# Designing a minibinder against D-aminoacyl-tRNA deacylase

The target was bacterial D-aminoacyl-tRNA deacylase.

Target sequence: MKLVIQRVALASVTVDGKTIASVGQGLLILVGFTHSDTLEEIFPTIEKILKLRIFADQAKPINISIQDIQGEILLVPQFTLYADCKGGNRPSFIDAMKPEPAKILYEQFVKEFQKKWPKTSSGIFGADMKVSLVNDGPVTIVLPS

Starting binder: GTIYILYSSERLKEDAELMKEVMEEFAEPGFEVKVIPSGTPEYQEARDALFNESYAKDDIFVSLN

The predicted pose of the binder on its target:
Amino acid sequence: MKLVIQRVALASVTVDGKTIASVGQGLLILVGFTHSDTLEEIFPTIEKILKLRIFADQAKPINISIQDIQGEILLVPQFTLYADCKGGNRPSFIDAMKPEPAKILYEQFVKEFQKKWPKTSSGIFGADMKVSLVNDGPVTIVLPS
Amino acid sequence: GTIYILYSSERLKEDAELMKEVMEEFAEPGFEVKVIPSGTPEYQEARDALFNESYAKDDIFVSLN
């Protein structure tokens, strides 16, 4: 599994000119899966993200969690996180999970995330999504495995 | 593995040290955490490792700008 986590003031997903998901202050999370990923292996990551203390309080610019601020989460499926560019100018996606099992796993991950944090929204797997955001910072965290 | 905390300017140094504390709590025991200012060879090396995918499987990258 690969994640790109960005602290945002706002974020949204538009499909065919219509906004389908929108969040205020919180996190935008790009999610990609590899062939060996299972729900059991990715499940602990939800709790770790919710406890991650990258938001400001009155005293410190980086100290409190998304739960402390009652922030929102936008999940976006992004298989291109498994792009391999070492072989030339055309990326390989050999390490990306196949679309059908990846859709099932992504939808399960969204459901489990929403159970833990109801302020969680998602893009649509396989749609032509226009993703917009305003970074808060920026603060970007790349979890490459 | 290693956590690379990259920050782009001097006024972010304190934020980067706070992020170090947060990432030490986030990571499994035994992770090395490096705080790396822009304008150093180490900064360019960390960025080159991310770009070229020459990092370890469990390495984490944090960017403050």

Every structure and every effect on binding described here came from computation, and none was measured.

## The binder's third strand and first helix

Our first variant, E53H+I60V, was predicted to bind far more weakly than the starting design, our initial incumbent. Binder E53, in a loop, had sat near the like-charged target D84, while binder I60, on the third strand, had rested against target L143. Histidine might have eased the repulsion and valine loosened the packing, but the model could not place this variant reliably, so its contacts stayed unknown.

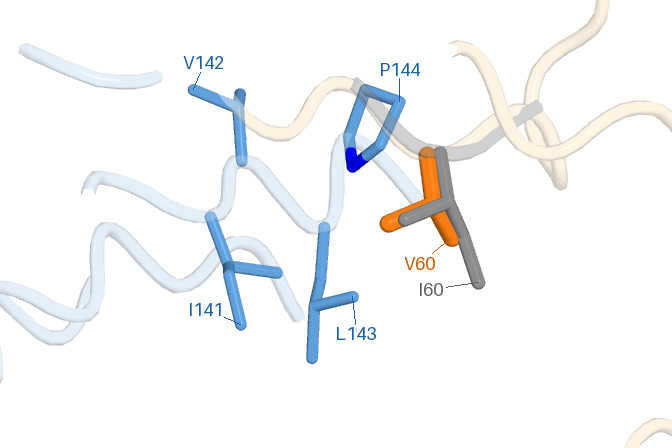
I60V laid onto the incumbent's pose, with the old side chain gray, the new one orange and target residues I141 to P144 blue. Only one of the repeated predictions is pictured each time, with dashes for its possible hydrogen bonds; the description keeps to bonds found in a majority of the models.

With L18V+M23E+V62Q, predicted binding was much weaker, and no dependable pose emerged. On the binder's first helix, L18 had met target K60 and P61, and M23 had grazed target L52 and I141. Binder V62 had also covered I141. Bringing a charge and an amide to this greasy patch was plausibly costly.

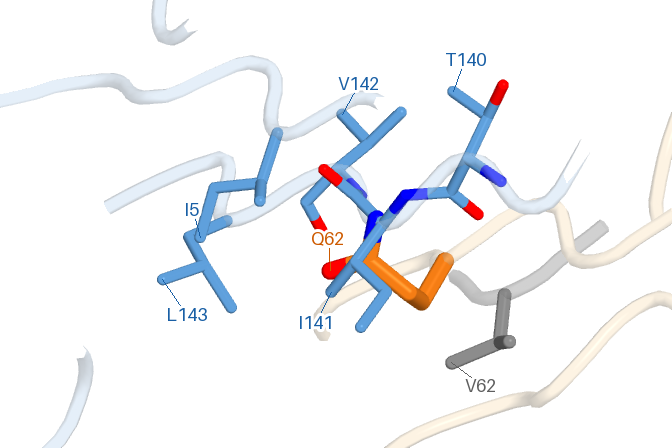
V62Q overlaid on the incumbent's pose, near target I5 and T140 to L143.

Next came T2P+A49L+K57A, predicted to bind far more weakly. Of these binder positions, only K57 had held a steady contact, a hydrogen bond from its backbone to target S145, which alanine could in principle keep. Proline may have disturbed the binder's first strand, but with the new pose uncertain, the contacts offered no explanation.

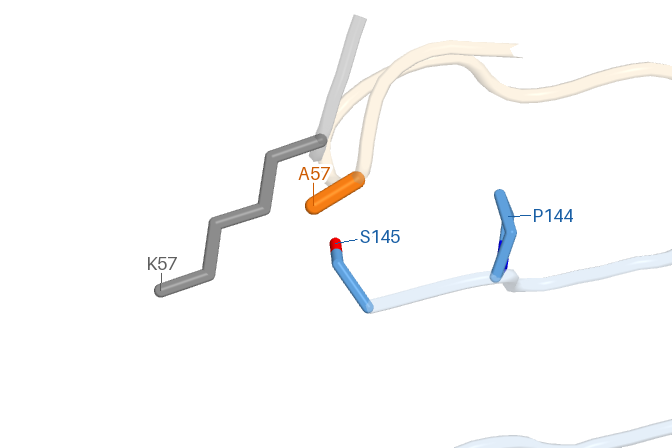
K57A superimposed on the incumbent, beside target P144 and S145.

E25D+F26V weakened predicted binding greatly. Binder E25 had formed a salt bridge with target R53, and binder F26 had nestled among target K48, L52 and L143. Both replacements were shorter, so the helix may have lost its reach, although no trustworthy complex was available to check.

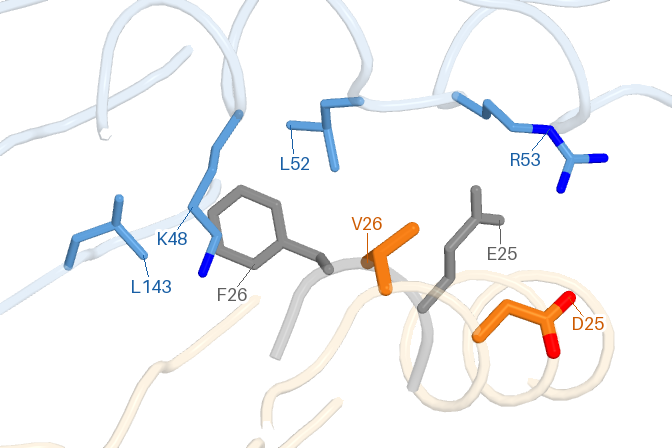
E25D+F26V on the incumbent's pose, with target K48, L52, R53 and L143.

What about L18F+F26L+K57N? It was expected to bind much more weakly, and its placement was unresolved. Leucine kept binder position 26 hydrophobic but removed the broad ring facing target L52. Greasiness alone may have been insufficient there, though the other two mutations clouded that inference.

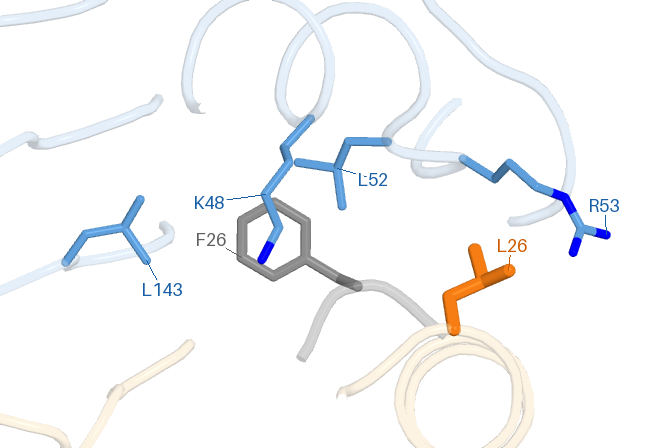
F26L overlaid on the incumbent, among target K48, L52, R53 and L143.

For L18Y+K57A, the prediction was far weaker binding, without a credible pose. A bulky tyrosine may have fitted poorly where binder L18 had lain against target K60 and P61. We could not separate that from the loss of the binder's loop lysine.

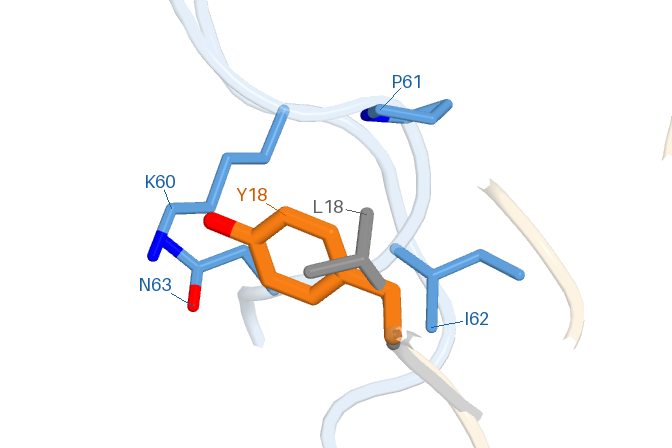
L18Y on the incumbent's pose, facing target K60 to N63.

M19F+E25R+L50Y was predicted to bind much more weakly and could not be positioned with confidence. Arginine at binder position 25 would have faced target R53, presumably turning attraction into repulsion. A rigid ring also replaced flexible binder M19, which had fitted against target I54 and I62. Binder L50 had made no lasting contact.

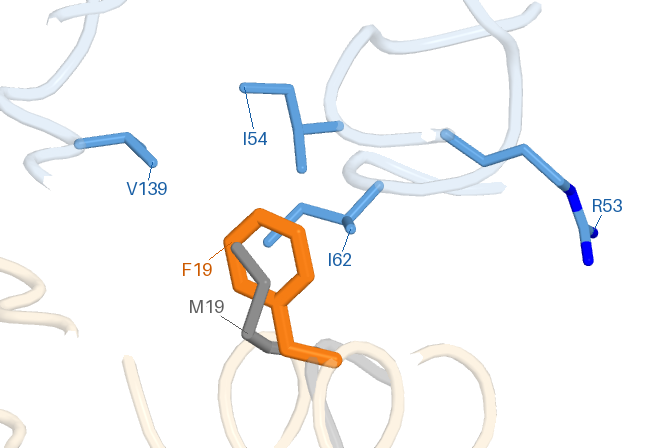
M19F superimposed on the incumbent, near target R53, I54, I62 and V139.

Modelled binding was also far weaker for E25R+F61V+S63Q, whose pose was uncertain. Binder F61 and S63 had paired backbone to backbone with target V142 and T140, as in a β-sheet. Such bonds need no particular side chain, so the repeated charge reversal was a suspect, as was altered packing around the strand.

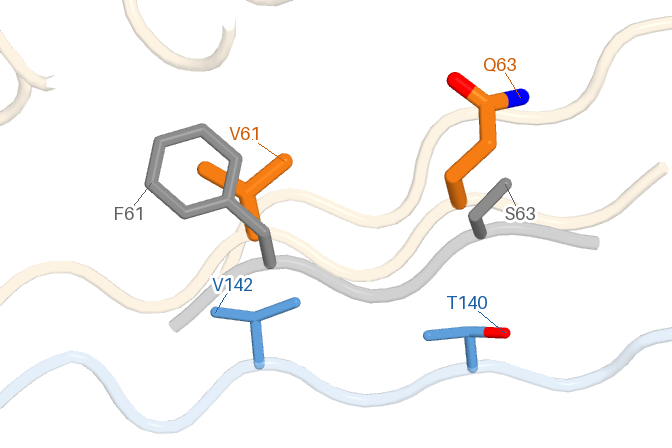
F61V+S63Q on the incumbent's pose, alongside target T140 and V142.

## The two ends of the helical contact

D15M+F26W+T40S+L64I was predicted to bind more tightly and became the incumbent. Binder D15 had touched target P61, whereas the more hydrophobic methionine also reached target I62. Binder W26 kept the packing on target K48 and L52, gave up target L143, and added a hydrogen bond to the K48 backbone, presumably through its ring NH. Binder I64 left target V139 and only brushed P138, while binder S40 made no steady contact.

Elsewhere, binder V22 gained target I62, binder F61 met target P144, and binder E53 formed a salt bridge with target K2. The helix mutations offered an appealing explanation, but all four arrived, and were carried forward, together.

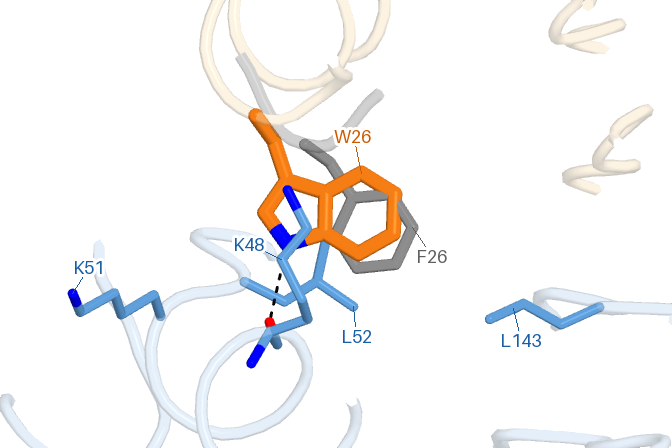
F26W with target K48, K51, L52 and L143.

## The loop into the third strand

On that background, E25D+D58A+D59N+I60T gave much weaker predicted binding and no reliable pose. Binder D58 and D59 had only skimmed target S145 and P144, though they may have shaped the loop. Threonine made the binder's contact with target L143 more polar, and aspartate shortened the partner of target R53.

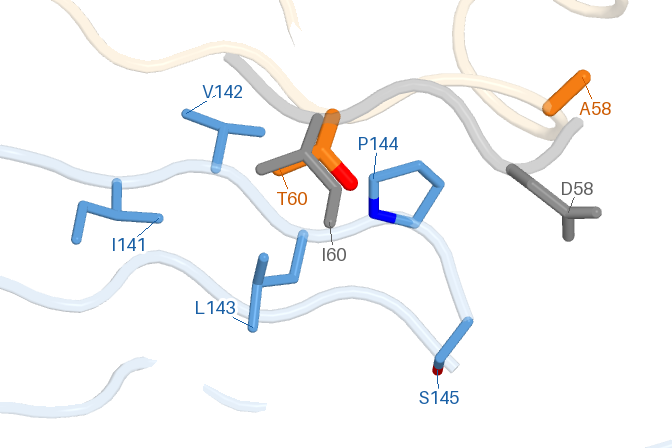
D58A+I60T with target I141 to S145.

D58L+D59W+F61I+N65I was likewise expected to bind far more weakly. Two loop charges gave way to large hydrophobic groups, and the binder lost the ring that had lain on target P144. Binder N65 had paired with target P138 through its backbone. The complex was too uncertain to show which change mattered.

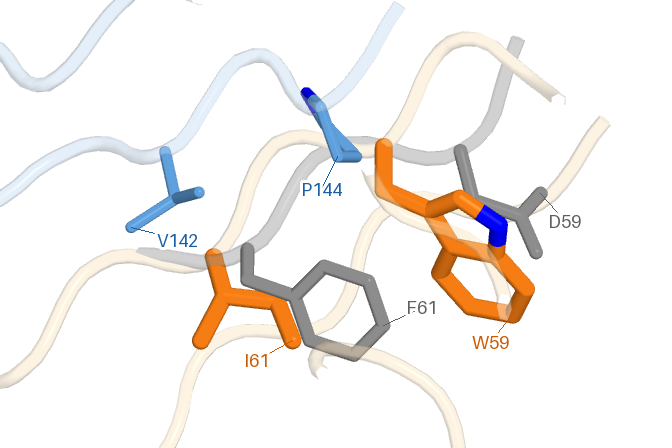
D59W+F61I overlaid on the incumbent, by target V142 and P144.

Then came V22D+A27T+F61Y, with much weaker computed binding and no convincing placement. Binder V22 had packed against target R53 and I62, and burying a carboxylate there could have been expensive, even beside an arginine. The other mutations enlarged binder A27, at the fringe of target K48, and added a hydroxyl near target P144.

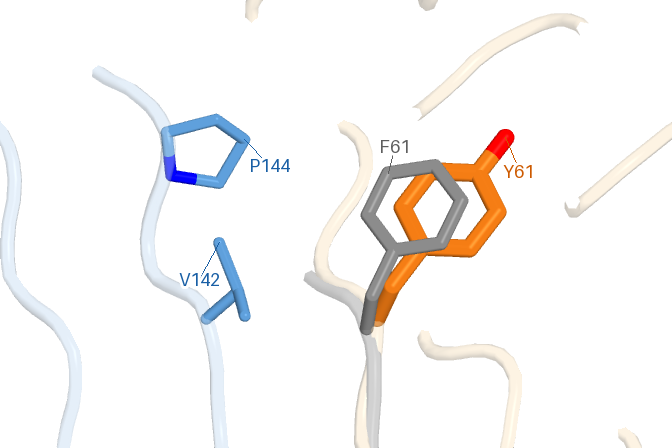
F61Y on the incumbent's pose, beside target V142 and P144.

M19V+E25D+E53I+K57R was predicted to bind far more weakly, but here we had a pose to inspect. Binder V19 kept target I62 and lost I54. Binder I53 packed against target K2 in place of the salt bridge, binder D25 still paired with target R53, and binder R57 stayed marginal. Binder M15, L18 and Y55 also shed packing, and gains at binder M23 and W26 apparently did not compensate.

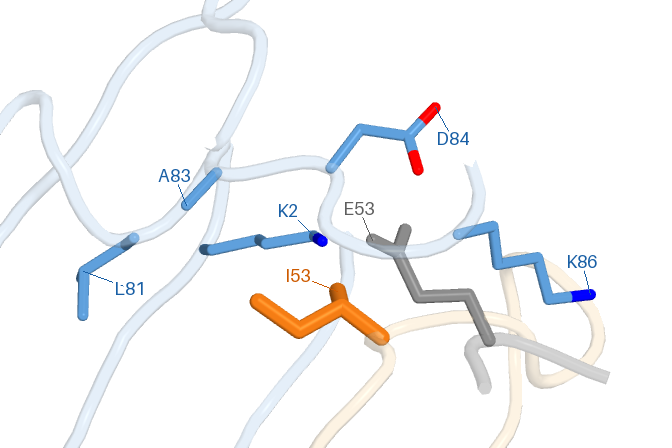
E53I with target K2, L81, A83, D84 and K86.

Predicted binding weakened sharply with L50W+Y55D, leaving the pose in doubt. Binder Y55 had leaned on target P144, and aromatic rings often pack well on proline, a role aspartate would fill poorly. Tryptophan may also have crowded the spot where binder L50 had grazed target V142.

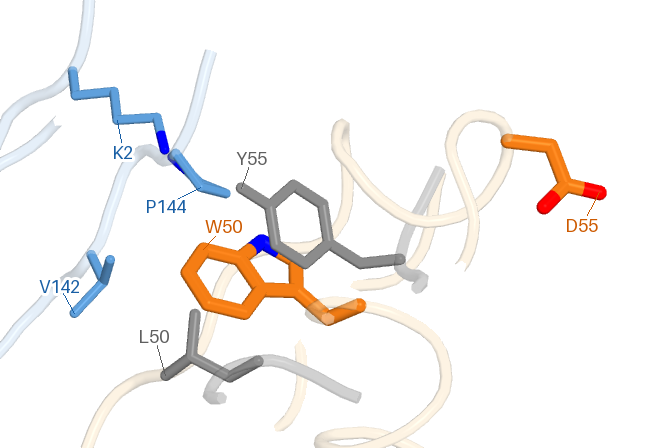
L50W+Y55D superimposed on the incumbent, with target K2, V142 and P144.

## The helix face and the periphery

M15W+M19L+K57S was modelled as binding much more weakly, with no dependable arrangement. The two binder methionines had together covered target I54, P61 and I62, and a large ring and a branched chain may have followed that surface less well. Binder K57 had only brushed target S145.

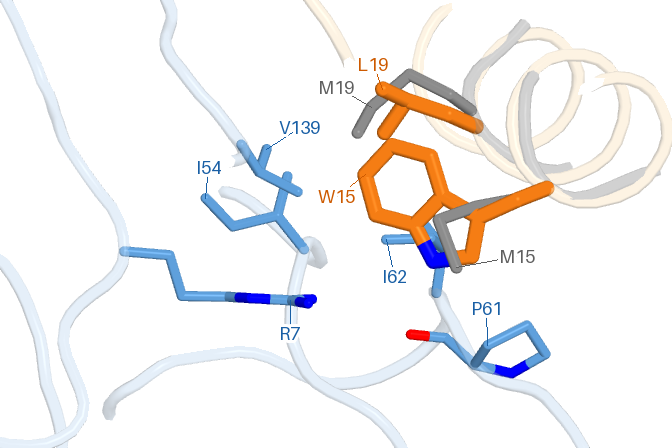
M15W+M19L on the incumbent's pose, near target R7, I54, P61, I62 and V139.

For M19I+K57R+D59R, we again saw far weaker predicted binding. Like valine, isoleucine at binder position 19 held target I62 but missed I54, suggesting that methionine's reach mattered. The arginines made only glancing contacts. Binder Y55 and F61 lost their packing on target P144, as did binder L18 on target K60, although binder W26 and I64 gained some.

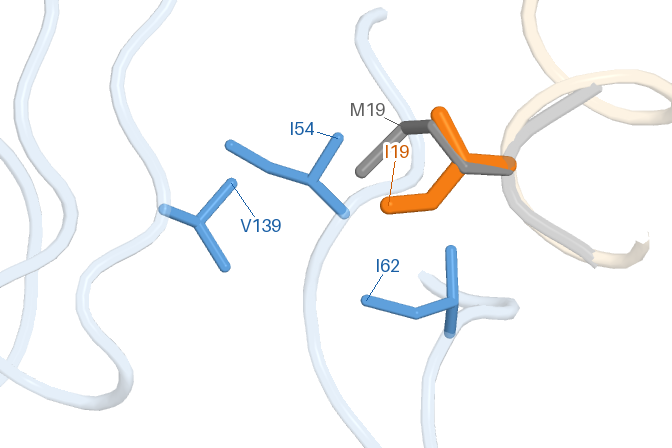
M19I with target I54, I62 and V139.

L18A+S40T+A49L was predicted to bind more tightly and took over as incumbent. Binder A18 packed on target P61 and I62, where leucine had touched K60 and P61. Target K60 now formed a salt bridge with binder E21, while binder M23 gained target L52 and binder E53 met target K86. Perhaps the small alanine let the helix settle. Neither binder L49 nor the restored T40 contacted the target steadily, but either could have helped indirectly.

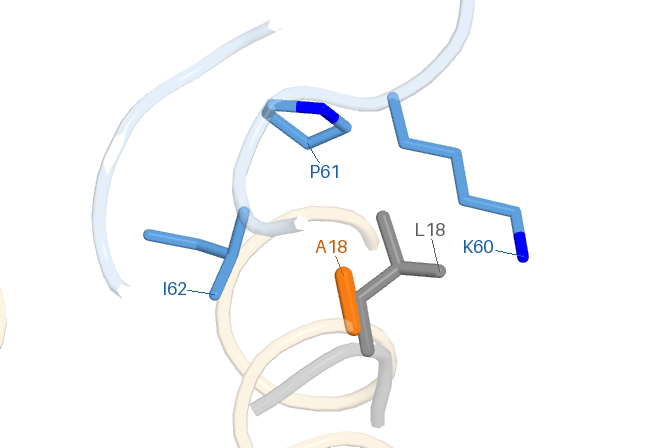
L18A with target K60, P61 and I62.

Against this incumbent, M15A+E25D+W26F came out much weaker in predicted binding. Binder A15 no longer reached target I62, binder F26 lacked tryptophan's hydrogen bond to the target K48 backbone, and binder M23 lost its packing on target L52. Binder D25 kept the bridge to target R53. This fitted the idea that M15 and W26 were useful, without isolating either.

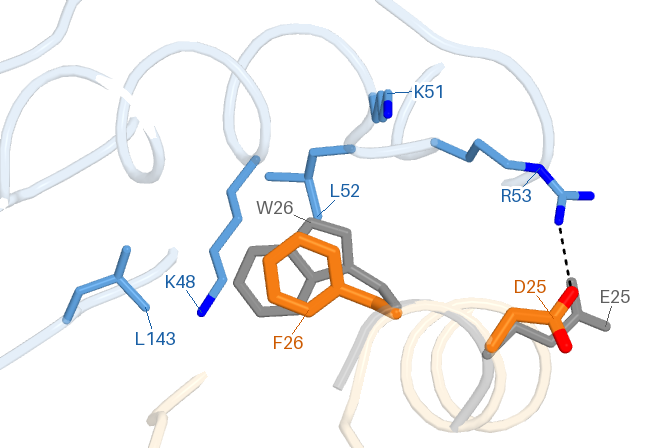
E25D+W26F with target K48, K51, L52, R53 and L143.

With F31Q+P41E, the binder was predicted to bind more tightly, and both mutations were kept. Neither binder position, 31 in a loop or 41 in the second helix, touched the target steadily before or after. Binder E28 did gain a salt bridge to target K48, possibly through a shift in its loop, but the contacts did not reveal the cause.

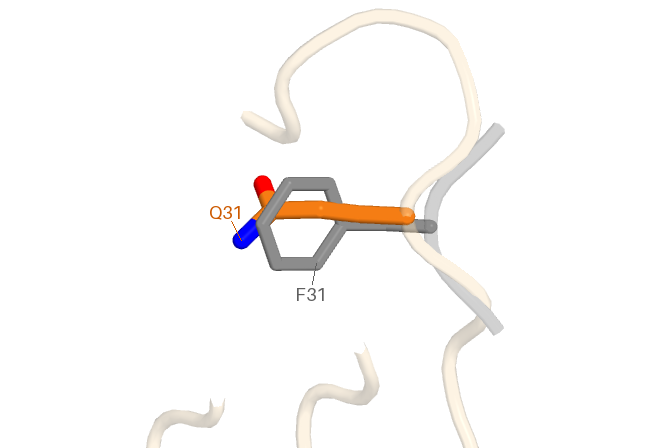
F31Q, with no target residue close enough to be drawn.

## The interface as a whole

That variant was the best overall, predicted to bind far more tightly than the start, with a confidently modelled interface. It carried D15M+L18A+F26W+F31Q+P41E+A49L+L64I.

Final binder: GTIYILYSSERLKEMAEAMKEVMEEWAEPGQEVKVIPSGTEEYQEARDLLFNESYAKDDIFVSIN

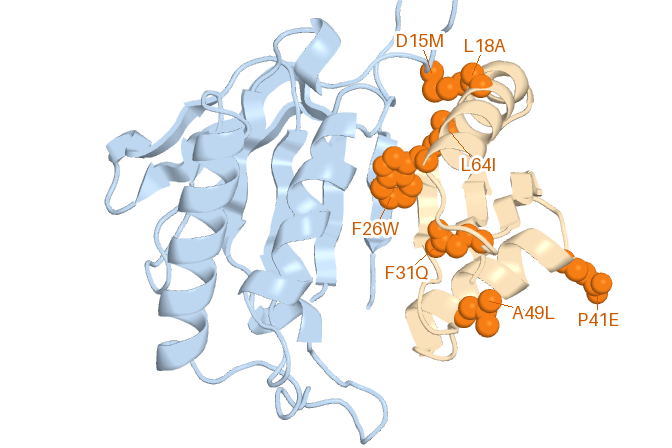
The final complex, with the target pale blue, the binder pale orange and side chains that differ from the start as orange spheres.

So what did this target want? The predictions favored a binder helix with a hydrophobic face: flexible M15 and M19, small A18 and compact V22 around target I62, followed by M23 and W26 on target L52, with the tryptophan also bonding to the target backbone. Acidic side chains lined that face, with binder E21, E25 and E28 pairing with target K60, R53 and K48, respectively.

They also favored a binder strand whose backbone at F61, S63 and N65 paired with target V142, T140 and P138, while hydrophobic binder I60 and V62 covered target L143 and I141. Nearby, the rings of binder Y55 and F61 lay on target P144, and acidic binder E53 met target K2.

The predictions disfavored variants that put polar groups on these hydrophobic contacts, replaced binder M19, shortened binder E25 or reversed its charge, shrank binder position 26, or placed a ring at binder position 18. Because mutations always came in groups, each of these preferences remained an inference.